# Reading side-chain swaps in a minibinder for a DUF2007 protein

The starting design is a 93-residue minibinder that lays a four-stranded sheet and its loops against the target, a DUF2007 domain-containing protein from Mucorineae.

Target sequence: MPSLNNTEPTTPAAPNDMTIAECYDRLETFLNKYPEIKQFKVEDDRHGMGLISTFQSSPVHAINVRLNQRVIRNFMLNNGFEAENEEILSRK

Starting design: LLVIFDKSFLKRLAKVVKEALKNGEDVKEKVLKEFTGVGVEVERSKDGYLRVYVYEKGKPYADSEKVAVYVNINNPDNLAIILNGEEVLLDDQ

Structure prediction before any mutation:
Amino acid sequence: MPSLNNTEPTTPAAPNDMTIAECYDRLETFLNKYPEIKQFKVEDDRHGMGLISTFQSSPVHAINVRLNQRVIRNFMLNNGFEAENEEILSRK
Amino acid sequence: LLVIFDKSFLKRLAKVVKEALKNGEDVKEKVLKEFTGVGVEVERSKDGYLRVYVYEKGKPYADSEKVAVYVNINNPDNLAIILNGEEVLLDDQ
Repeated sequence: MPSLNNTEPTTPAAPNDMTIAECYDRLETFLNKYPEIKQFKVEDDRHGMGLISTFQSSPVHAINVRLNQRVIRNFMLNNGFEAENEEILSRK
Repeated sequence: LLVIFDKSFLKRLAKVVKEALKNGEDVKEKVLKEFTGVGVEVERSKDGYLRVYVYEKGKPYADSEKVAVYVNINNPDNLAIILNGEEVLLDDQ
């Protein structure tokens, strides 16, 4: 039973009906909300939805979006970030 | 069953998760014991964070609310709450 893909409802953290434009708006809003944070971590949840966090900060901040890690990473690289590794991106 | 993911619920959930981690208890078992009407899934990140997903049972999936607790295992007072993909701030807002 746990071996079945997309078995409802295992990790329903992200909004179900969010458009791609809304996903980018949420991502951009989050990144702009924390301009003092240099480094962000981007990872996929178990359903391939992106989790973006300020992982080093206290308090930590995080959101989910219906974009996978690769898409989020590419957006950030085109918007003033550079990659430290596959998961960590830094403001230039 | 009536499950409401208001701030009171989220504060209690955060407390249960923090205390379970501080006491070395199984987070999924503890949350299931303390809350009725929810499903719980737990996933460990490589970077020392735990992702605790809590969702409403007994409704069509599209109608259910969904919560994630993103918590530092080694410093569980440091956590974030994500309700339906959006950050929720629980302290002195």

The binder's first two strands face the target's charged stretch from K41 to R46. Its third and fourth strands lie over target residues L51 to I63, and the loop that follows reaches the target's helical R26 and K33.

All structures and binding outcomes here come from computed models of the complex, not from measurement. Each mutant is compared with the parent, the best design so far. Swaps always name binder residues.

## E41D

What happens when this first-strand glutamate becomes aspartate?

Prediction: The mutant ranks about the same. The shorter acid keeps the salt bridge with target R46 but no longer touches target T10, suggesting that the latter contact matters little. The parent stays.

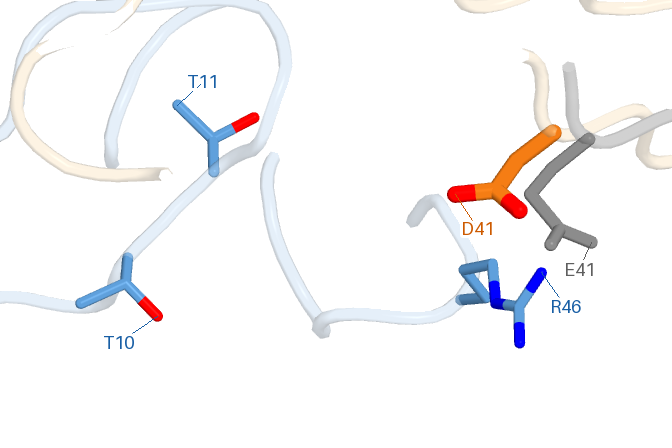
E41D beside target T10, T11 and R46, with the old side chain gray, the new one orange and target residues blue. Only one of the repeated predictions is pictured each time, with dashes for its possible hydrogen bonds; the text follows the consensus of the predictions, so the two can differ.

## N78S

How does serine fare in place of asparagine on the fourth strand?

Prediction: Binding is predicted to weaken. Both side chains hydrogen-bond to the target backbone at S57 and V60, but only asparagine also rests against target S58, P59 and V60. Serine is probably too small to fill this loop, and it is dropped.

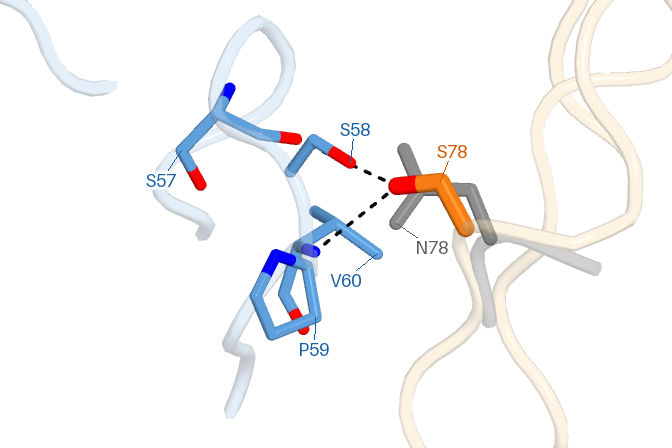
N78S with target S57, S58, P59 and V60.

## Y70Q

What does glutamine do in place of this third-strand tyrosine?

Prediction: The mutant ranks far worse, with no reliable placement on the target. The parent's tyrosine covers target L51, S53, V60 and A62 and hydrogen-bonds to S53. Glutamine can form hydrogen bonds too, but presumably cannot replace a broad ring on this mostly nonpolar patch.

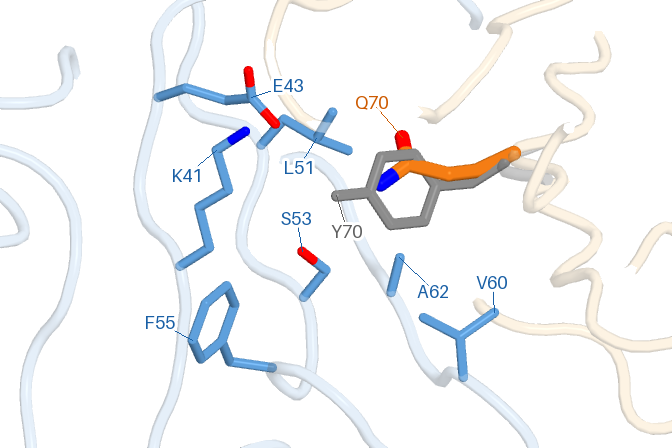
Y70Q with target L51, S53, V60 and A62.

## N78V

And if position 78 becomes valine?

Prediction: A large predicted loss follows, and the docking becomes uncertain. Unlike asparagine or serine, valine has no polar group to offer the target backbone at S57 and V60, which may explain the steeper fall.

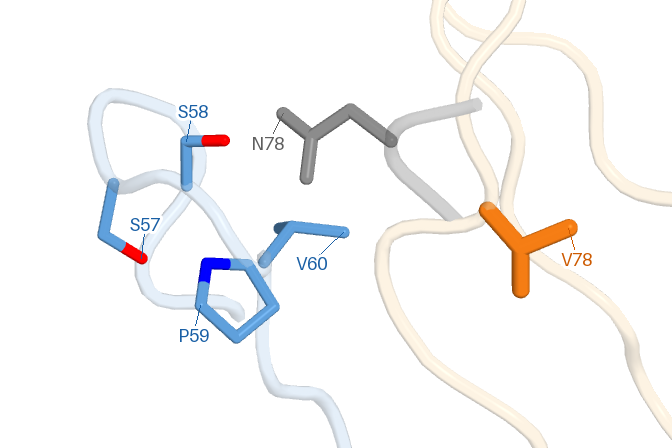
N78V laid onto the parent's pose, near target S57 to V60.

## E43Q, P60A and Y70I

How do these three swaps fare together?

Prediction: They are predicted to impair binding severely, leaving no trustworthy complex. In the parent, binder E43 leans on target R46, while binder P60 has no steady contact. Losing the ring and hydroxyl of Y70 is a plausible cause, but the swaps cannot be separated.

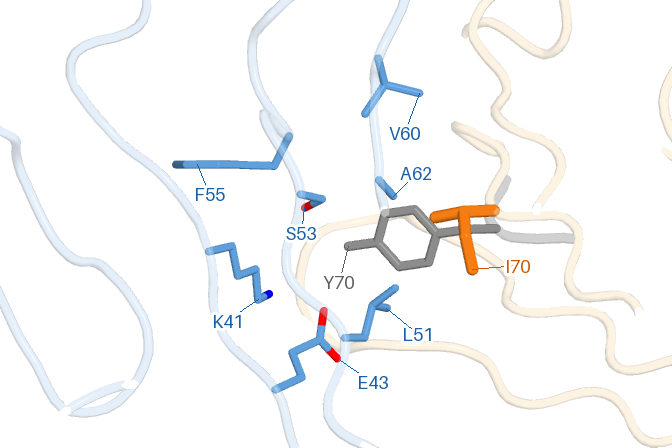
Y70I with target L51, S53, V60 and A62.

## S45T

What comes of adding a methyl group to this first-strand serine?

Prediction: The modelled interaction gets weaker. Serine hydrogen-bonds to target E43, whereas threonine only grazes it. The branched side chain may be poorly placed to engage that glutamate, and the parent is kept.

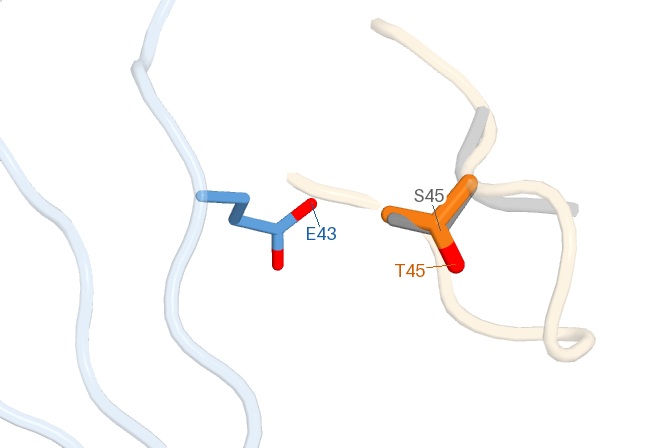
S45T near target E43, with the old binder laid onto the new pose.

## R51I

What if this second-strand arginine becomes isoleucine?

Prediction: The ranking is essentially unchanged. Arginine's salt bridge with target E43 and hydrogen bond to the target's D44 backbone disappear, and isoleucine just brushes target L51. New contacts, from binder Y53 to target R46 and binder Y61 to target H47, may compensate. The swap is not kept.

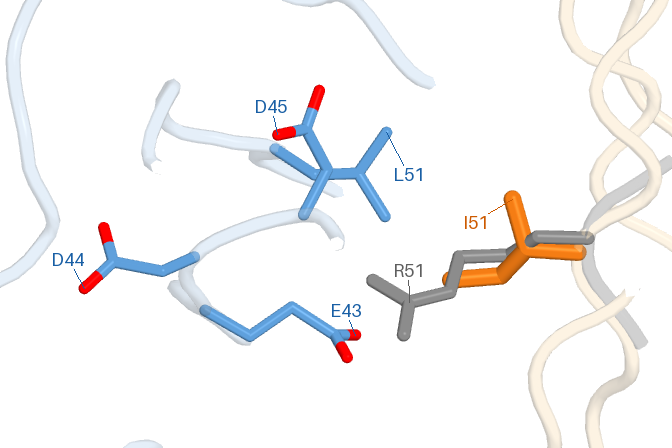
R51I with target E43, D44, D45 and L51.

## E41A, A80V and E87D

What is the joint effect of these swaps?

Prediction: The mutant ranks far worse and has no dependable pose. Alanine cannot keep binder E41's salt bridge with target R46. Valine adds bulk where binder A80 meets target V60 and H61, and aspartate shortens binder E87's reach toward target K33, Y34 and H61. Any of these could contribute.

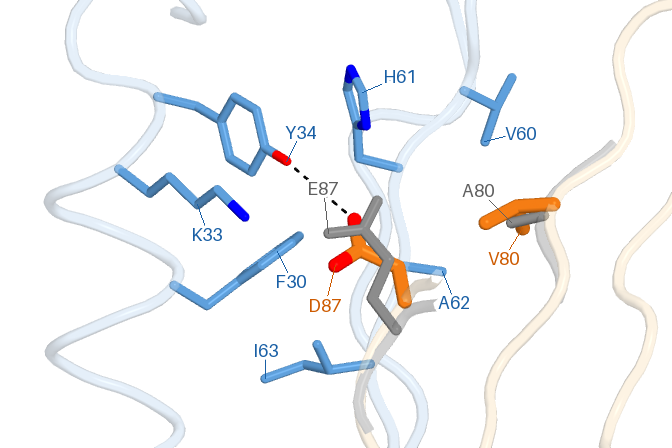
E87D and A80V with target K33, Y34, V60 and H61.

## E43Y, S45E and Y49K

How does the design respond to these swaps on its first two strands?

Prediction: The predicted loss is large, and the binder's position is unresolved. Binder Y49 normally lies against target F55 and V60 and hydrogen-bonds to the F55 backbone, a setting that may suit lysine poorly. The mutant also puts an acid near target E43 and a ring near target R46, so no single swap can be blamed.

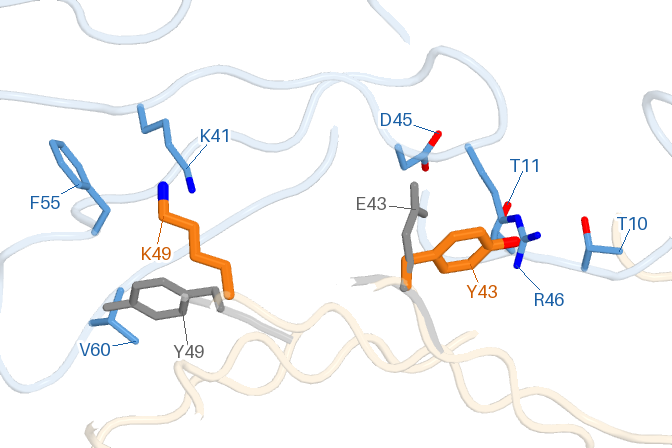
Y49K and E43Y laid onto the parent's pose, with target R46, F55 and V60.

## E87Y

What does tyrosine do in place of this loop glutamate?

Prediction: The mutant is predicted to bind far more weakly, without a convincing pose. The glutamate forms a salt bridge with target K33 and hydrogen-bonds to target Y34 and H61. A bulky, neutral ring probably cannot reproduce a network built around a carboxylate.

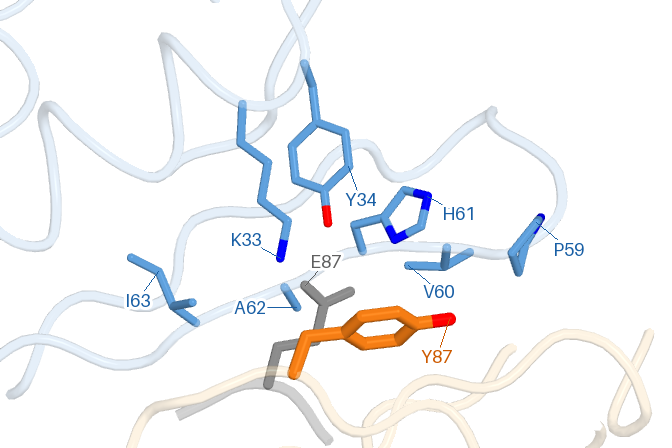
E87Y with target K33, Y34 and H61.

## N78I, E86Q and E87I

What follows from changing the fourth strand and its neighboring loop together?

Prediction: The design ranks far worse, and its placement is doubtful. The swaps remove the groups that bond to the target's S57 and V60 backbone and the charges that pair with target R26 and K33. This agrees with the single swaps at 78 and 87, but leaves E86Q's own effect unknown.

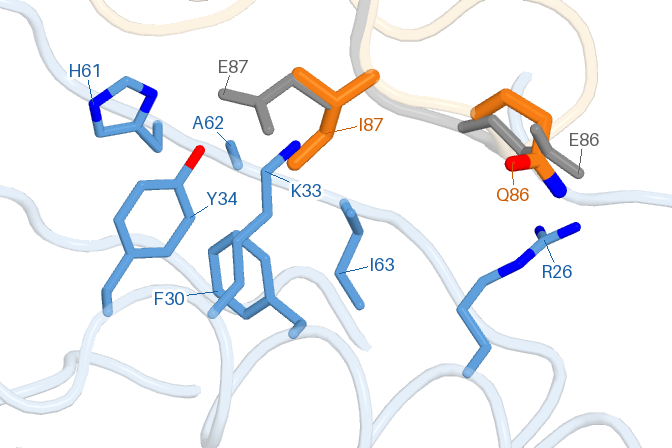
E87I and E86Q laid onto the parent's pose, with target R26, K33, Y34 and H61.

## K46S

What happens when this first-strand lysine becomes serine?

Prediction: The swap is predicted to improve binding. Lysine has no steady target contact, while serine hydrogen-bonds to target K41 and E87. A small hydroxyl can donate and accept hydrogen bonds, which likely suits these mixed charges. This mutant becomes the parent.

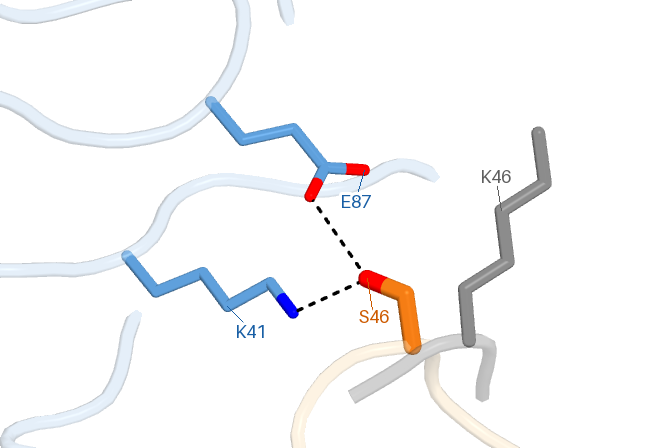
K46S with target K41 and E87.

## Y70K

How does lysine fare at position 70?

Prediction: The modelled interaction gets much weaker, and no reliable pose emerges. Lysine brings a flexible, charged chain to the patch formed by target L51, V60 and A62. Like glutamine and isoleucine, it lacks the tyrosine ring that this surface seems to need.

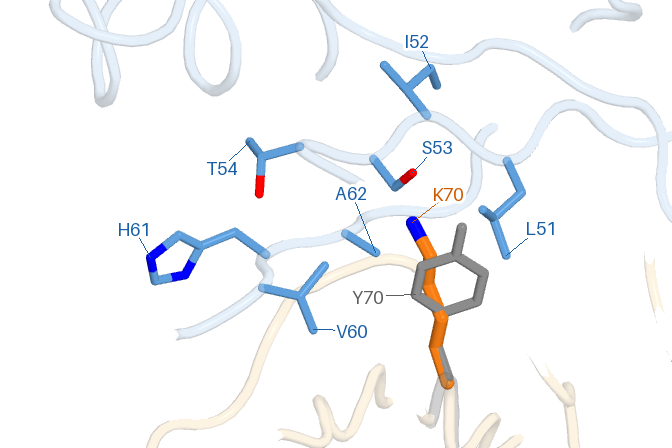
Y70K laid onto the parent's pose, with target L51, S53, V60 and A62.

## D6T, S45M and L79A

What do these three swaps do in combination?

Prediction: The mutant ranks better. Methionine lies against target E43 in place of serine's hydrogen bond, and binder S46 now bonds to that glutamate through both side chain and backbone. Binder R51 loses its salt bridge there, while binder E43 gains contact with target D45.

Binder position 6 has no steady target contact before or after, and 79 only skims target V60. The visible changes cluster around 45, but no swap is isolated. All three carry forward.

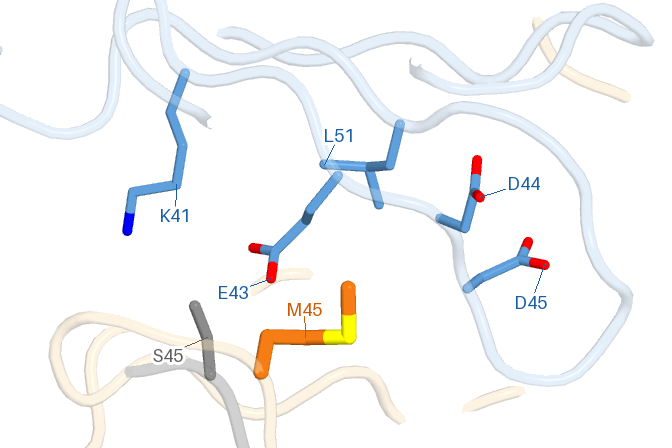
S45M with target K41, E43, D44, D45 and L51.

## S46V

What if position 46 now becomes valine?

Prediction: The result is a large predicted loss, with uncertain docking. Valine lacks the hydroxyl that bonds to target K41 and E43. Together with the lysine comparison, this suggests that the site favors a side chain both small and polar. Serine stays.

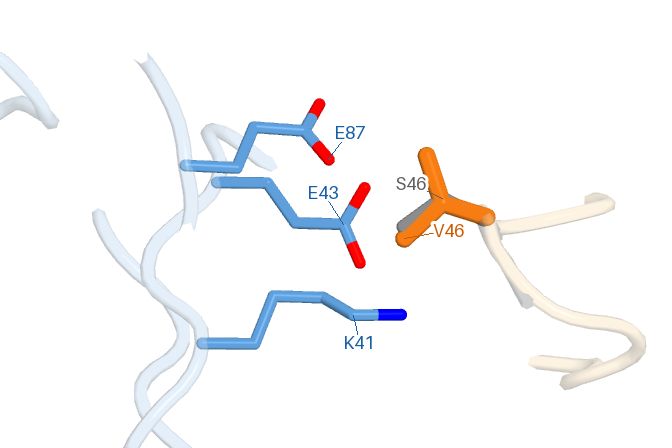
S46V laid onto the parent's pose, with target K41, E43 and E87.

## K66L

How does leucine do in place of this third-strand lysine?

Prediction: It ranks far worse. Lysine only grazes target A13 and leucine has no steady contact, so the local contacts do not explain the result. Elsewhere, binder E87 loses its salt bridge with target K33 and binder S46 its backbone bond to target E43, hinting at a wider shift. The parent is kept.

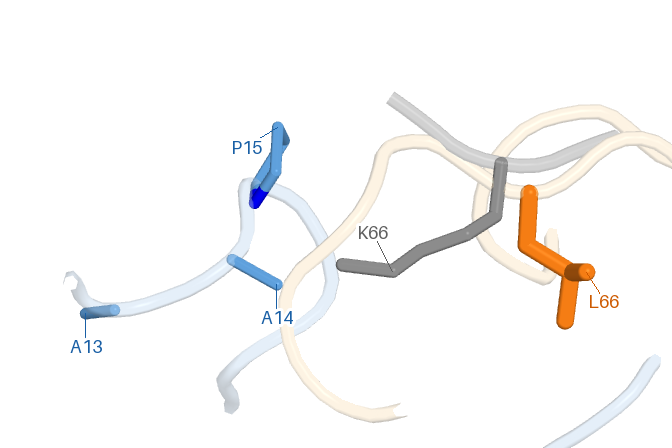
K66L with target A13, A14 and P15.

## Y53F

What comes of removing the hydroxyl from this second-strand tyrosine?

Prediction: The mutant is predicted to bind more tightly. Both rings rest against target H47, so the contacts leave the gain unexplained. Possibly a hydroxyl with no target partner is a burden at the interface. The swap is kept.

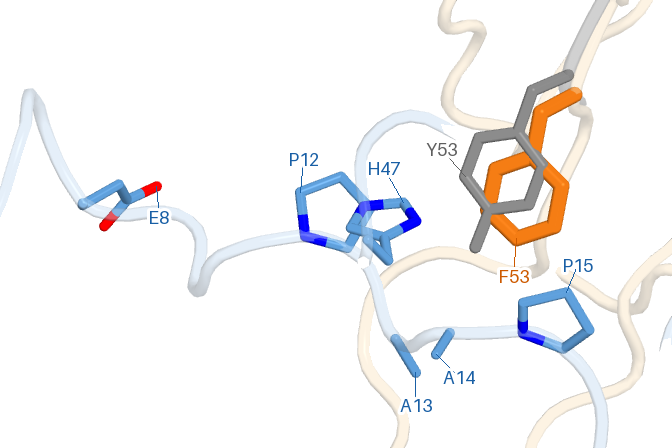
Y53F with target H47 and the P12 to P15 stretch.

## The final design

The best design carries D6T, S45M, K46S, Y53F and L79A. It ranks far better than the start, and its interface is predicted with confidence.

Final sequence: LLVIFTKSFLKRLAKVVKEALKNGEDVKEKVLKEFTGVGVEVERMSDGYLRVFVYEKGKPYADSEKVAVYVNINNPDNAAIILNGEEVLLDDQ

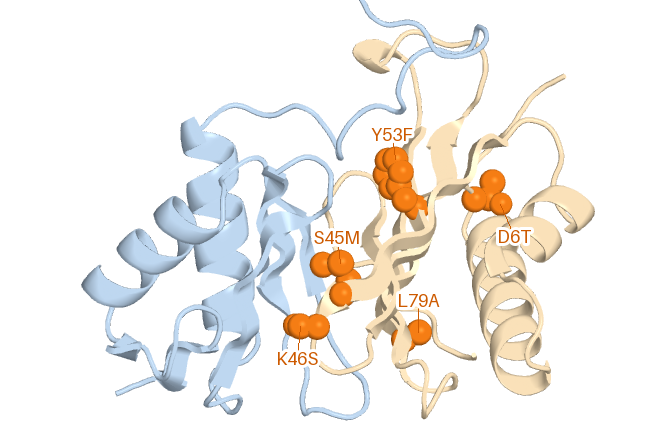
The final complex, with the target pale blue, the binder pale orange and side chains that differ from the start as orange spheres.

## What this target wants

The predictions favor tyrosine at binder position 70, covering target L51, V60 and A62 and bonding to S53. They favor asparagine at 78 to fill and hydrogen-bond the target's S57 to V60 loop, and glutamate at 87 for target K33, Y34 and H61. At the target's K41 and E43, they favor a small hydroxyl at binder 46, and against target H47 they prefer phenylalanine to tyrosine at binder 53.

Binder M45, Y49, A80 and E86 also contact the target in the final design, though they are supported only by combined swaps. Binder 41 tolerates either acid, and 51 tolerates isoleucine in the starting design.

The models argue against nonaromatic residues at binder 70, nonpolar ones at 46 or 78, serine at 78, threonine at 45 and loss of the charge at 87. They also favor keeping lysine over leucine at 66, even though it hardly meets the target.